# Minibinder design against a glutaredoxin domain-containing protein from Bdelloidea

Target sequence: MSSSGSGDKASGNSIKDEINQLIKDHKVMVFSKTSLIFFLLYKGPYCTKAKKILGKYKIKDYKVIELDKMKNGDDYQDELGRITDADTVPRVFIDGECIGGGDDTERLEKQGELEKKLKKVNALEE

Starting binder sequence: NLPPISEEDKRLVRDIARRLKRYVEEGDFERVKKLYEEVVKPNQERNREIVKKYPKFVEEVEKQ

Co-folded model of the target and the binder:
Amino acid sequence: MSSSGSGDKASGNSIKDEINQLIKDHKVMVFSKTSLIFFLLYKGPYCTKAKKILGKYKIKDYKVIELDKMKNGDDYQDELGRITDADTVPRVFIDGECIGGGDDTERLEKQGELEKKLKKVNALEE
Amino acid sequence: NLPPISEEDKRLVRDIARRLKRYVEEGDFERVKKLYEEVVKPNQERNREIVKKYPKFVEEVEKQ
């Protein structure tokens, strides 16, 4: 299963399809970066913030993809920029809806709205 | 022709990397935020030069 499809890095249409499938297949989907270079060069720890906030919940269908650990992660980030209004990480999706990045996740959490969204789509374990 | 990275710059990058890794593993976002605001952000120009001139060193530190 793991060895087929080594050519995925070459196709933008293939990447779009993979992103849309990932967003569809998981109740919570996060596209993130974790590298030291990213932390040293970019503002704030937004990816860490989003993952920390979401990690407070027992989310039964939660996937994180670290784009800077992928061979074609920059292509995924570019395509996420075309799919959403931002090409920054993190990009957080709940039940197919982009809720934004780290600041947006934090805002929803502080408002009590993040838990409500997760419950509405049956994303929390009992 | 590029001089070796200074010991002071090595210590800065290694300290940031060690603390970032520890705080992330502990789930301590408040400390990650403080590390960024108090150490990374004030050294932003210095960090940019280190990454630009010595990317292999930074990659090596991250692998440790």

All structures and binding outcomes described here are computational predictions for the interface, not measurements.

## Round 1: Glu62→Arg

Glu62→Arg reduces predicted binding compared with the starting design, which remains the reference. In the binder's fourth helix, Glu62 lies against target Ser35 and Leu36 and hydrogen-bonds to the Leu36 backbone. With arginine, the binder cannot be placed reliably. Leu36 begins a target helix, where exposed backbone NH groups suit an acceptor such as glutamate, a role arginine probably cannot fill.

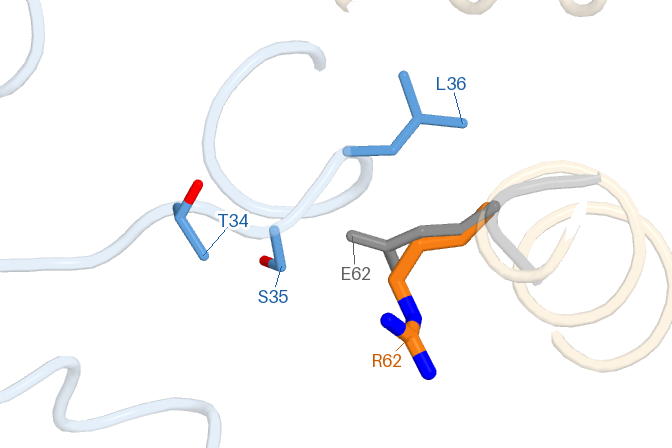
Glu62→Arg laid onto the earlier pose near target Ser35 and Leu36, with the old side chain in gray, the new one in orange and target residues in blue. These views use one predicted model apiece and draw its polar contacts as dashes; the text goes by what most predictions agree on, which may be fewer bonds.

## Round 2: Gly27→Ala

Gly27→Ala is expected to enhance affinity greatly, and this design becomes the reference. Gly27, in a binder loop, makes a backbone hydrogen bond to target Lys52, whereas alanine has no consistent contact with the target.

The gains appear elsewhere. Binder Glu30 forms a salt bridge with target Lys52, binder Leu20 reaches target Leu36, and binder Phe29 trades target Lys49 for Lys51, although binder Val32 leaves target Pro45. Alanine may restrict the loop and so seat the neighboring helices more favorably.

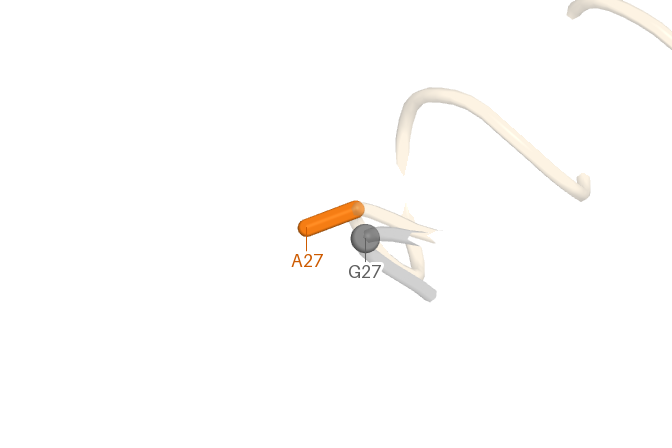
Gly27→Ala with the old binder laid onto the new pose and no target residue close enough to be drawn.

## Round 3: Phe29→Tyr

Predicted affinity is higher with Phe29→Tyr, which is carried into the reference. Both rings, in the binder's second helix, rest against target Thr48, Lys51 and Lys52, so the contacts do not explain the gain. Tyrosine may suit this polar patch because it keeps a flat face for the lysines' carbon chains while adding a hydroxyl.

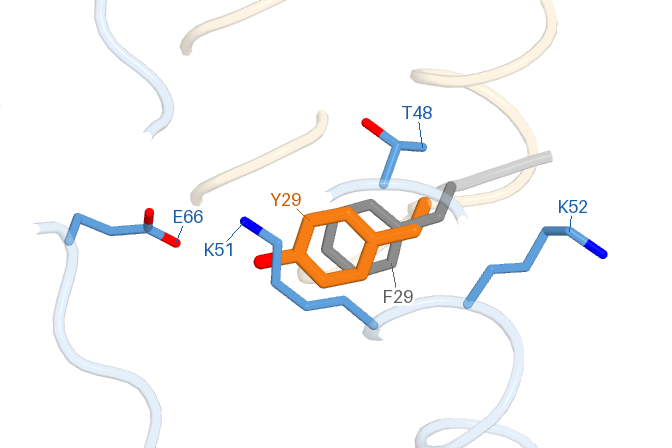
Phe29→Tyr beside target Thr48, Lys51, Lys52 and Glu66.

## Round 4: Tyr36→Trp

Tyr36→Trp is predicted to weaken binding sharply and is set aside. From the second helix, binder Tyr36 touches target Phe39, Tyr42, Gly44 and Pro45 and hydrogen-bonds to the Gly44 backbone. Tryptophan keeps the other partners but loses Gly44 and the bond. Binder Glu30 also loses its salt bridge to target Lys52, and binder Val40 leaves target Tyr42. With these neighbors, the larger ring seems to shift the helix.

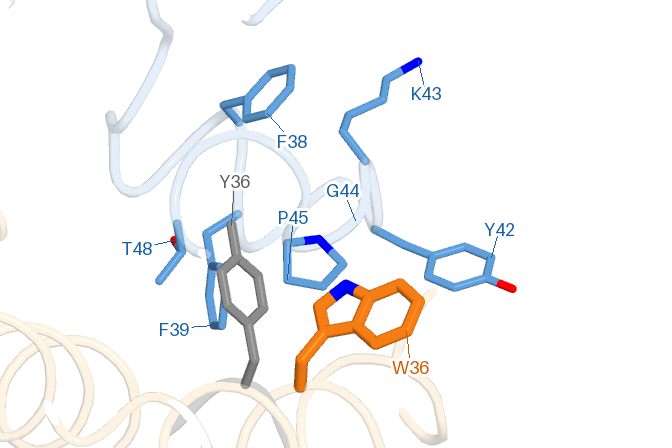
Tyr36→Trp among target Phe39, Tyr42, Gly44, Pro45 and Thr48.

## Round 5: Leu20→Lys

Leu20→Lys greatly reduces predicted binding, so leucine stays. Leu20 projects from the binder's first helix onto target Leu36 and Phe39, while the lysine variant has no dependable bound arrangement. The likely cost is putting a charge against hydrophobic side chains that cannot compensate for its lost water.

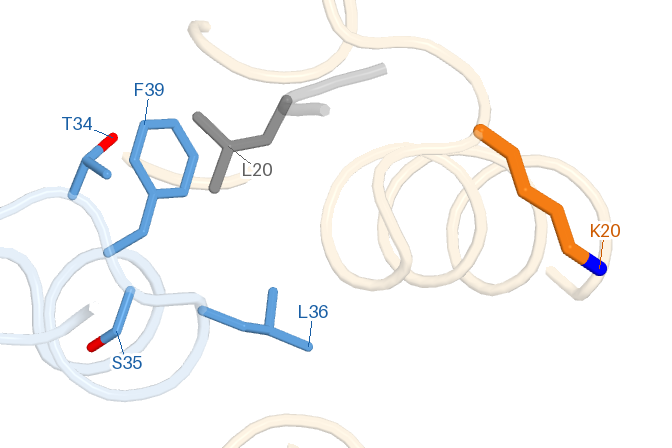
Leu20→Lys laid onto the earlier pose near target Leu36 and Phe39.

## Round 6: Glu30→Gly

With Glu30→Gly, predicted affinity is much lower and the reference stands. Binder Glu30 lies along target Lys52 and pairs with its charge, whereas glycine only grazes it. Losing the salt bridge is a plausible cause, and glycine may also loosen the second helix.

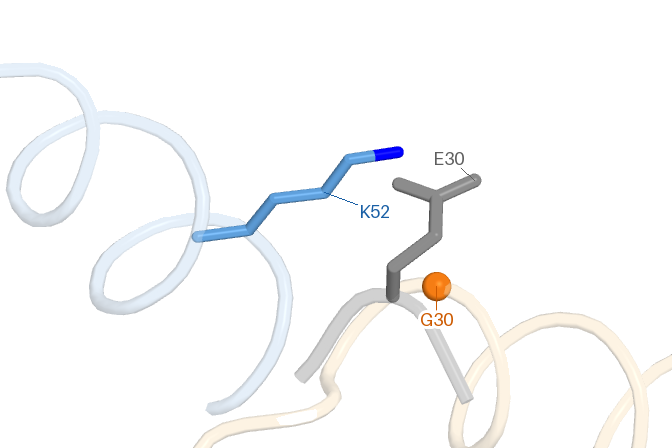
Glu30→Gly opposite target Lys52.

## Round 7: Tyr36→His

Tyr36→His is expected to reduce affinity substantially and is not kept. Histidine still meets target Phe39, Tyr42, Gly44 and Pro45, but lacks tyrosine's hydrogen bond to the Gly44 backbone. Binder Glu30 also stops resting against target Lys52. The smaller, more polar ring probably covers this largely nonpolar site less well and falls short of a bonding partner.

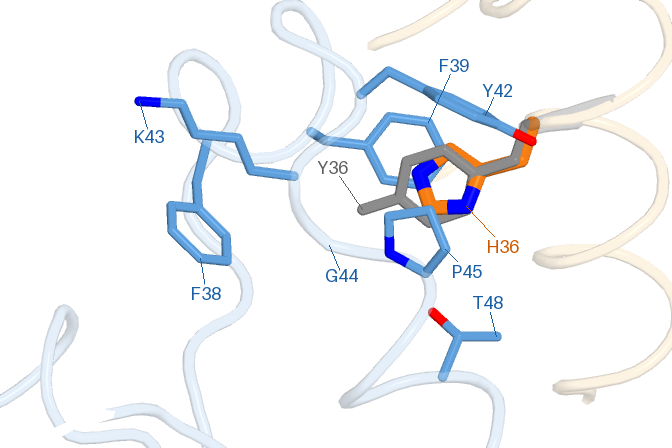
Tyr36→His among target Phe39, Tyr42, Gly44 and Pro45.

## Round 8: Val32→Ile

Val32→Ile lowers predicted affinity, and the reference keeps valine. Either side chain in the binder's second helix contacts target Phe39 and Thr48, leaving no obvious explanation in the contacts. The space may already be full, so that an extra carbon only crowds it.

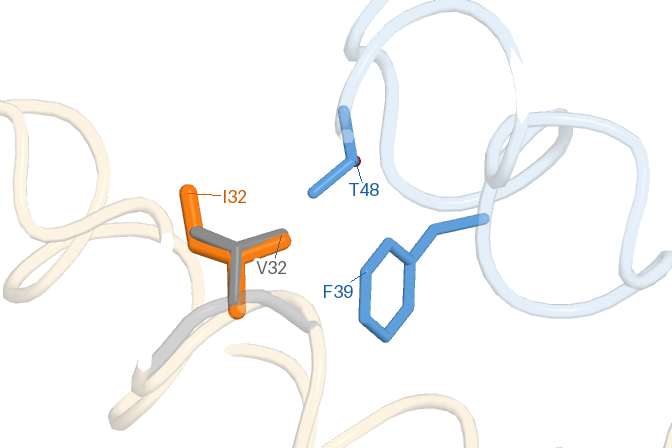
Val32→Ile next to target Phe39 and Thr48.

## Round 9: Tyr36→Lys/Lys41→Arg/Glu62→Tyr

Predicted binding is greatly reduced by Tyr36→Lys/Lys41→Arg/Glu62→Tyr, and none of these mutations is kept. In the reference, binder Tyr36 fills the site between target Phe39 and Pro45, and the binder's loop residue Lys41 touches target Tyr42. Binder Glu62 bonds to the target Leu36 backbone and forms a salt bridge with target Lys69.

The variant's position on the target is uncertain. Losing either the ring at 36 or the carboxylate at 62 could be responsible, but this round cannot separate the mutations.

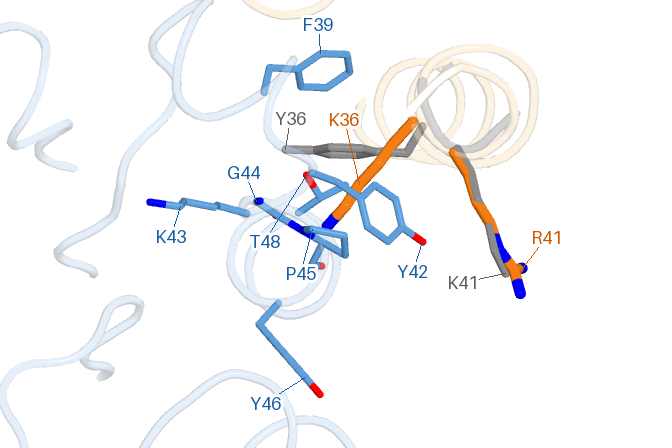
Tyr36→Lys and Lys41→Arg laid onto the earlier pose near target Phe39, Tyr42, Gly44 and Pro45.

## Round 10: Lys33→Ala/Tyr36→Trp/Val40→Met

Lys33→Ala/Tyr36→Trp/Val40→Met is predicted to strengthen binding, and all three second-helix mutations enter the reference. Binder Lys33 lies against target Lys52, while alanine only brushes Thr48 and Lys52. Binder Trp36 keeps tyrosine's neighbors, target Phe39, Tyr42, Gly44 and Pro45, and replaces the Gly44 hydrogen bond with one to Thr48. Binder Met40, like valine, covers target Phe39, Leu40 and Tyr42. Binder Ile16 loses touch with target Phe39.

Tryptophan alone fares badly in round 4, so its effect depends on its surroundings. Alanine may make room for the ring and remove a positive charge near target Lys52, while flexible methionine may adapt around it. No single mutation can be given the credit.

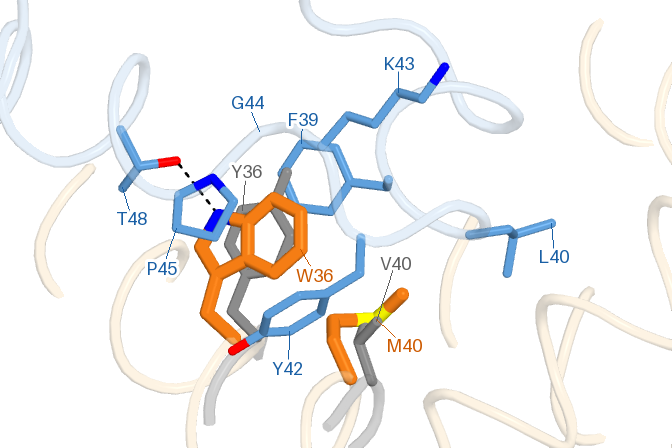
Tyr36→Trp and Val40→Met against target Phe39, Leu40, Tyr42, Pro45 and Thr48.

## Round 11: Ala33→Leu

Ala33→Leu leaves predicted affinity far lower, so alanine is retained. Where alanine hardly reaches the target, leucine presses against Pro45, Thr48 and Lys49. Binder Leu20, Tyr29 and Trp36 also gain contacts with target Leu36, Thr48 and Lys43, respectively. However, Trp36 loses both its contact and its hydrogen bond with Thr48. Leucine appears to take space the tryptophan needs, and the added contacts do not make up for it.

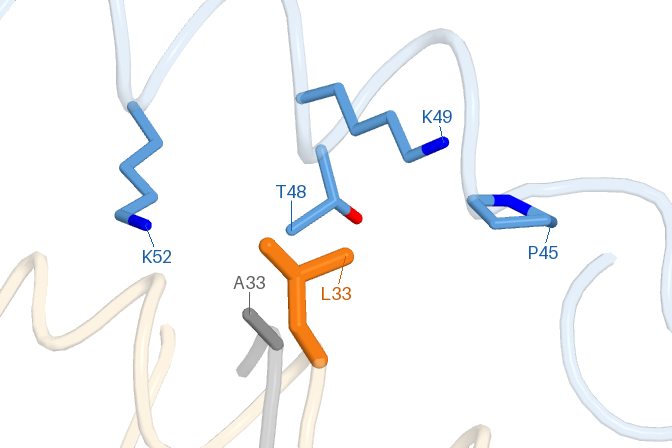
Ala33→Leu beside target Pro45, Thr48, Lys49 and Lys52.

## Round 12: Lys41→Arg/Gln44→His/Glu45→Asp

Lys41→Arg/Gln44→His/Glu45→Asp is expected to reduce affinity greatly, leaving the reference as it is. Binder Arg41 has only a marginal hold on target Tyr42, against which lysine rests. In the binder's third helix, His44 keeps glutamine's contact with Tyr42, and neither residue at 45 consistently meets the target.

Farther away, the salt bridge between binder Glu30 and target Lys52 disappears. Histidine and aspartate favor helices less than the residues they replace and might alter the binder's shape, but the local contacts explain little.

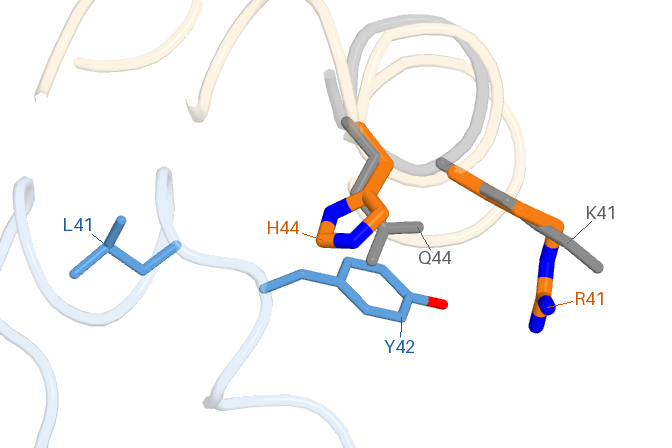
Gln44→His and Lys41→Arg near target Leu41 and Tyr42.

## Round 13: Leu20→Thr/Tyr29→Asp/Glu30→Lys

Leu20→Thr/Tyr29→Asp/Glu30→Lys is predicted to weaken binding severely and is discarded. In the reference, binder Leu20 touches target Phe39, Tyr29 lies against target Lys51 and Lys52, and Glu30 pairs with Lys52. No trustworthy complex emerges for the variant. It gives up nonpolar surface at 20 and 29 and sets a positive charge opposite Lys52, any of which could contribute.

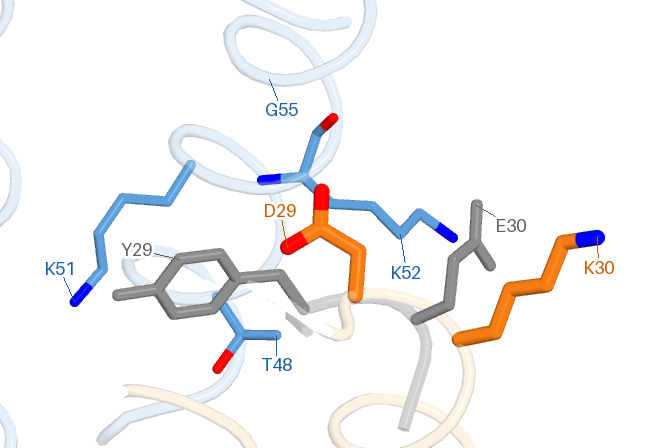
Tyr29→Asp and Glu30→Lys laid onto the earlier pose near target Thr48, Lys51 and Lys52.

## Round 14: Lys41→Arg

Predicted binding is essentially unchanged by Lys41→Arg, and the reference keeps lysine. Both long, positive side chains reach from the binder loop to target Tyr42. This suggests that the loss in round 12 involves Gln44→His or Glu45→Asp, whether separately, together or in combination with arginine.

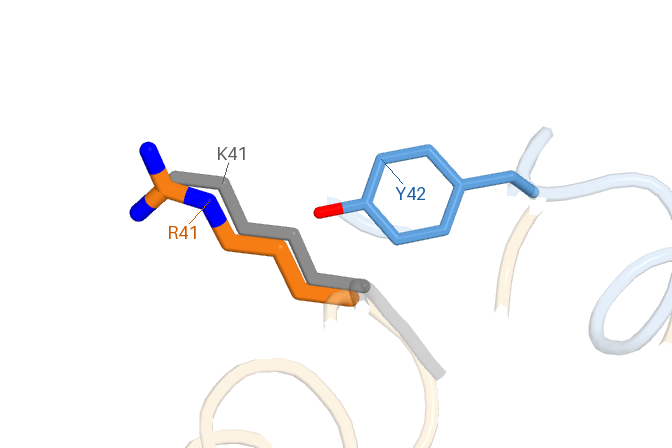
Lys41→Arg beside target Tyr42.

## Round 15: Val51→Trp

Val51→Trp brings a large drop in predicted affinity and is not adopted. From the third helix, binder Val51 sits against target Leu40 and Leu41. Tryptophan keeps Leu41 but exchanges Leu40 for Ile37. Meanwhile, binder Val58 loses target Ile37 and binder Glu62 loses its salt bridge to target Lys69. The bulky ring probably intrudes on the fourth helix's place, despite being suitably hydrophobic.

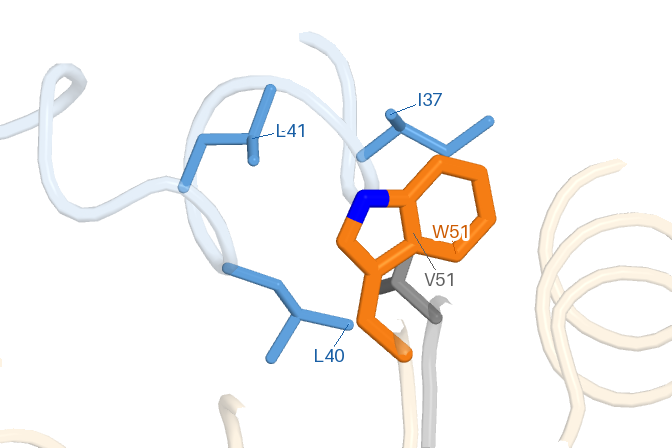
Val51→Trp against target Ile37, Leu40 and Leu41.

## Round 16: Tyr29→Val/Val32→Ala/Asn47→Ile

With Tyr29→Val/Val32→Ala/Asn47→Ile, predicted binding is much weaker, and the reference is unaltered. Binder Tyr29 ordinarily contacts target Lys51 and Lys52, Val32 contacts target Phe39 and Thr48, and Asn47 in the third helix contacts target Leu40. The variant cannot be positioned with any certainty. Shrinking side chains on the second helix may leave gaps, though an effect of Ile47 cannot be excluded.

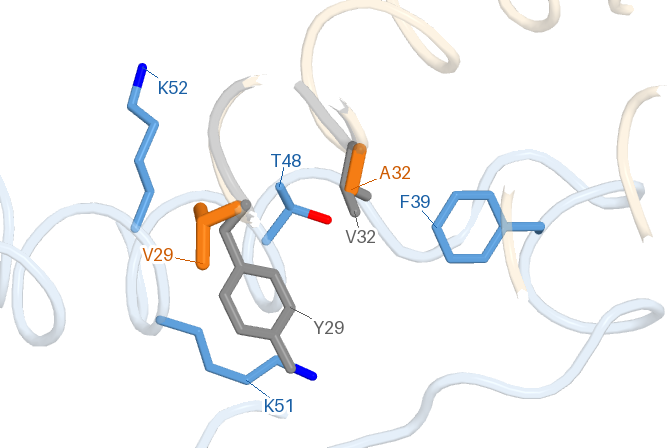
Tyr29→Val and Val32→Ala laid onto the earlier pose near target Phe39, Thr48, Lys51 and Lys52.

## Round 17: Ile16→Tyr/Glu30→Arg/Glu62→Gln

Ile16→Tyr/Glu30→Arg/Glu62→Gln sharply reduces predicted binding and is dropped. In the reference, binder Ile16 meets target Leu40, while binder Glu30 and Glu62 form salt bridges with target Lys52 and Lys69. How the variant sits on the target is unresolved. Reversing one charge and neutralizing the other rules out both bridges, and tyrosine may crowd the first helix, but their shares of the loss are unknown.

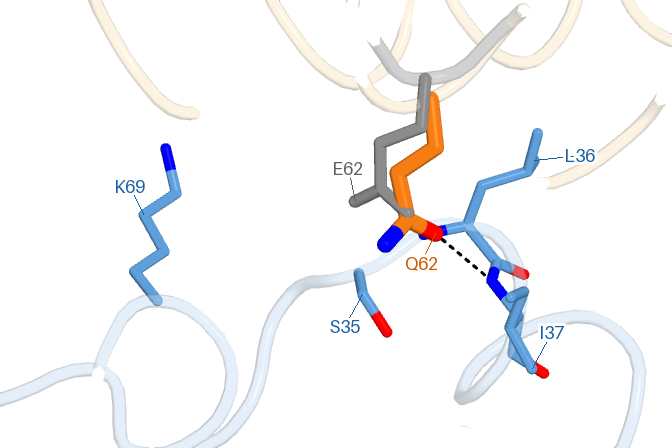
Glu62→Gln near target Ser35, Leu36, Ile37 and Lys69.

## Round 18: Ile16→Lys

Predicted affinity is far lower with Ile16→Lys, so isoleucine remains. Binder Ile16 makes a nonpolar contact with target Leu40, and the lysine variant yields no convincing docked structure. As at position 20, a charge on this face of the first helix is probably hard to bury.

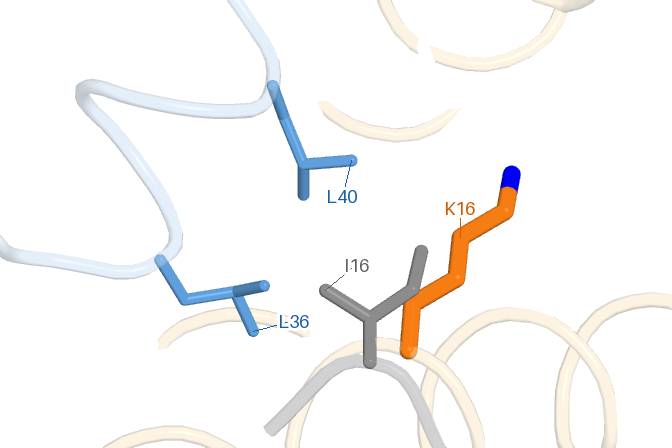
Ile16→Lys near target Leu36 and Leu40.

## The final design

The best design is the reference from round 10, carrying Gly27→Ala/Phe29→Tyr/Lys33→Ala/Tyr36→Trp/Val40→Met. Its predicted binding is much stronger than that of the starting design, and its interface is modelled with confidence.

Final binder sequence: NLPPISEEDKRLVRDIARRLKRYVEEADYERVAKLWEEVMKPNQERNREIVKKYPKFVEEVEKQ

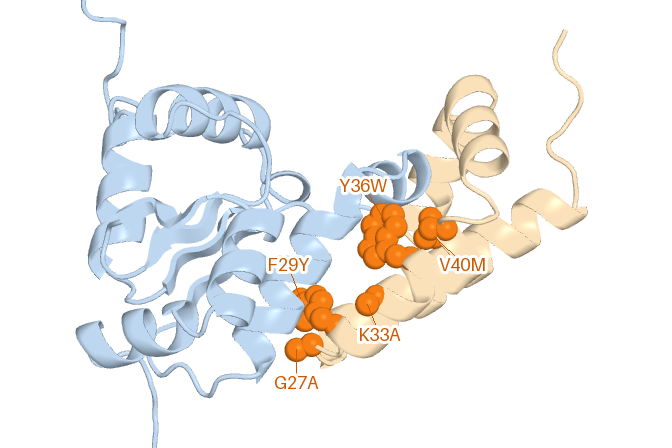
The whole final complex, with the target in pale blue, the binder in pale orange and side chains that differ from the start as orange spheres.

## What this target wants from a binder

The predictions favor close, mostly nonpolar coverage of target Leu36, Ile37, Phe39, Leu40 and Leu41. Binder Ile16, Ala17, Leu20, Val32, Met40, Val51, Val58 and Val61 supply it, alongside Asn47. Avoid lysine at 16 and 20, and extra bulk at 32 and 51.

At binder position 36, they favor a large aromatic ring that can hydrogen-bond to the target. Tyrosine reaches the Gly44 backbone, while tryptophan reaches Thr48 and is favored when accompanied by Ala33 and Met40. Keep position 33 small beside that tryptophan.

Around the hydrophobic patch, the predictions favor glutamate at binder 30 for target Lys52 and at binder 62 for target Lys69 and the Leu36 backbone. Every variant that replaces either glutamate has lower predicted affinity. Tyrosine at binder 29 suits target Lys51 and Lys52, and either lysine or arginine at binder 41 suits target Tyr42. Alanine is preferred to glycine at binder 27, where it appears to help by positioning the residues that do touch the target.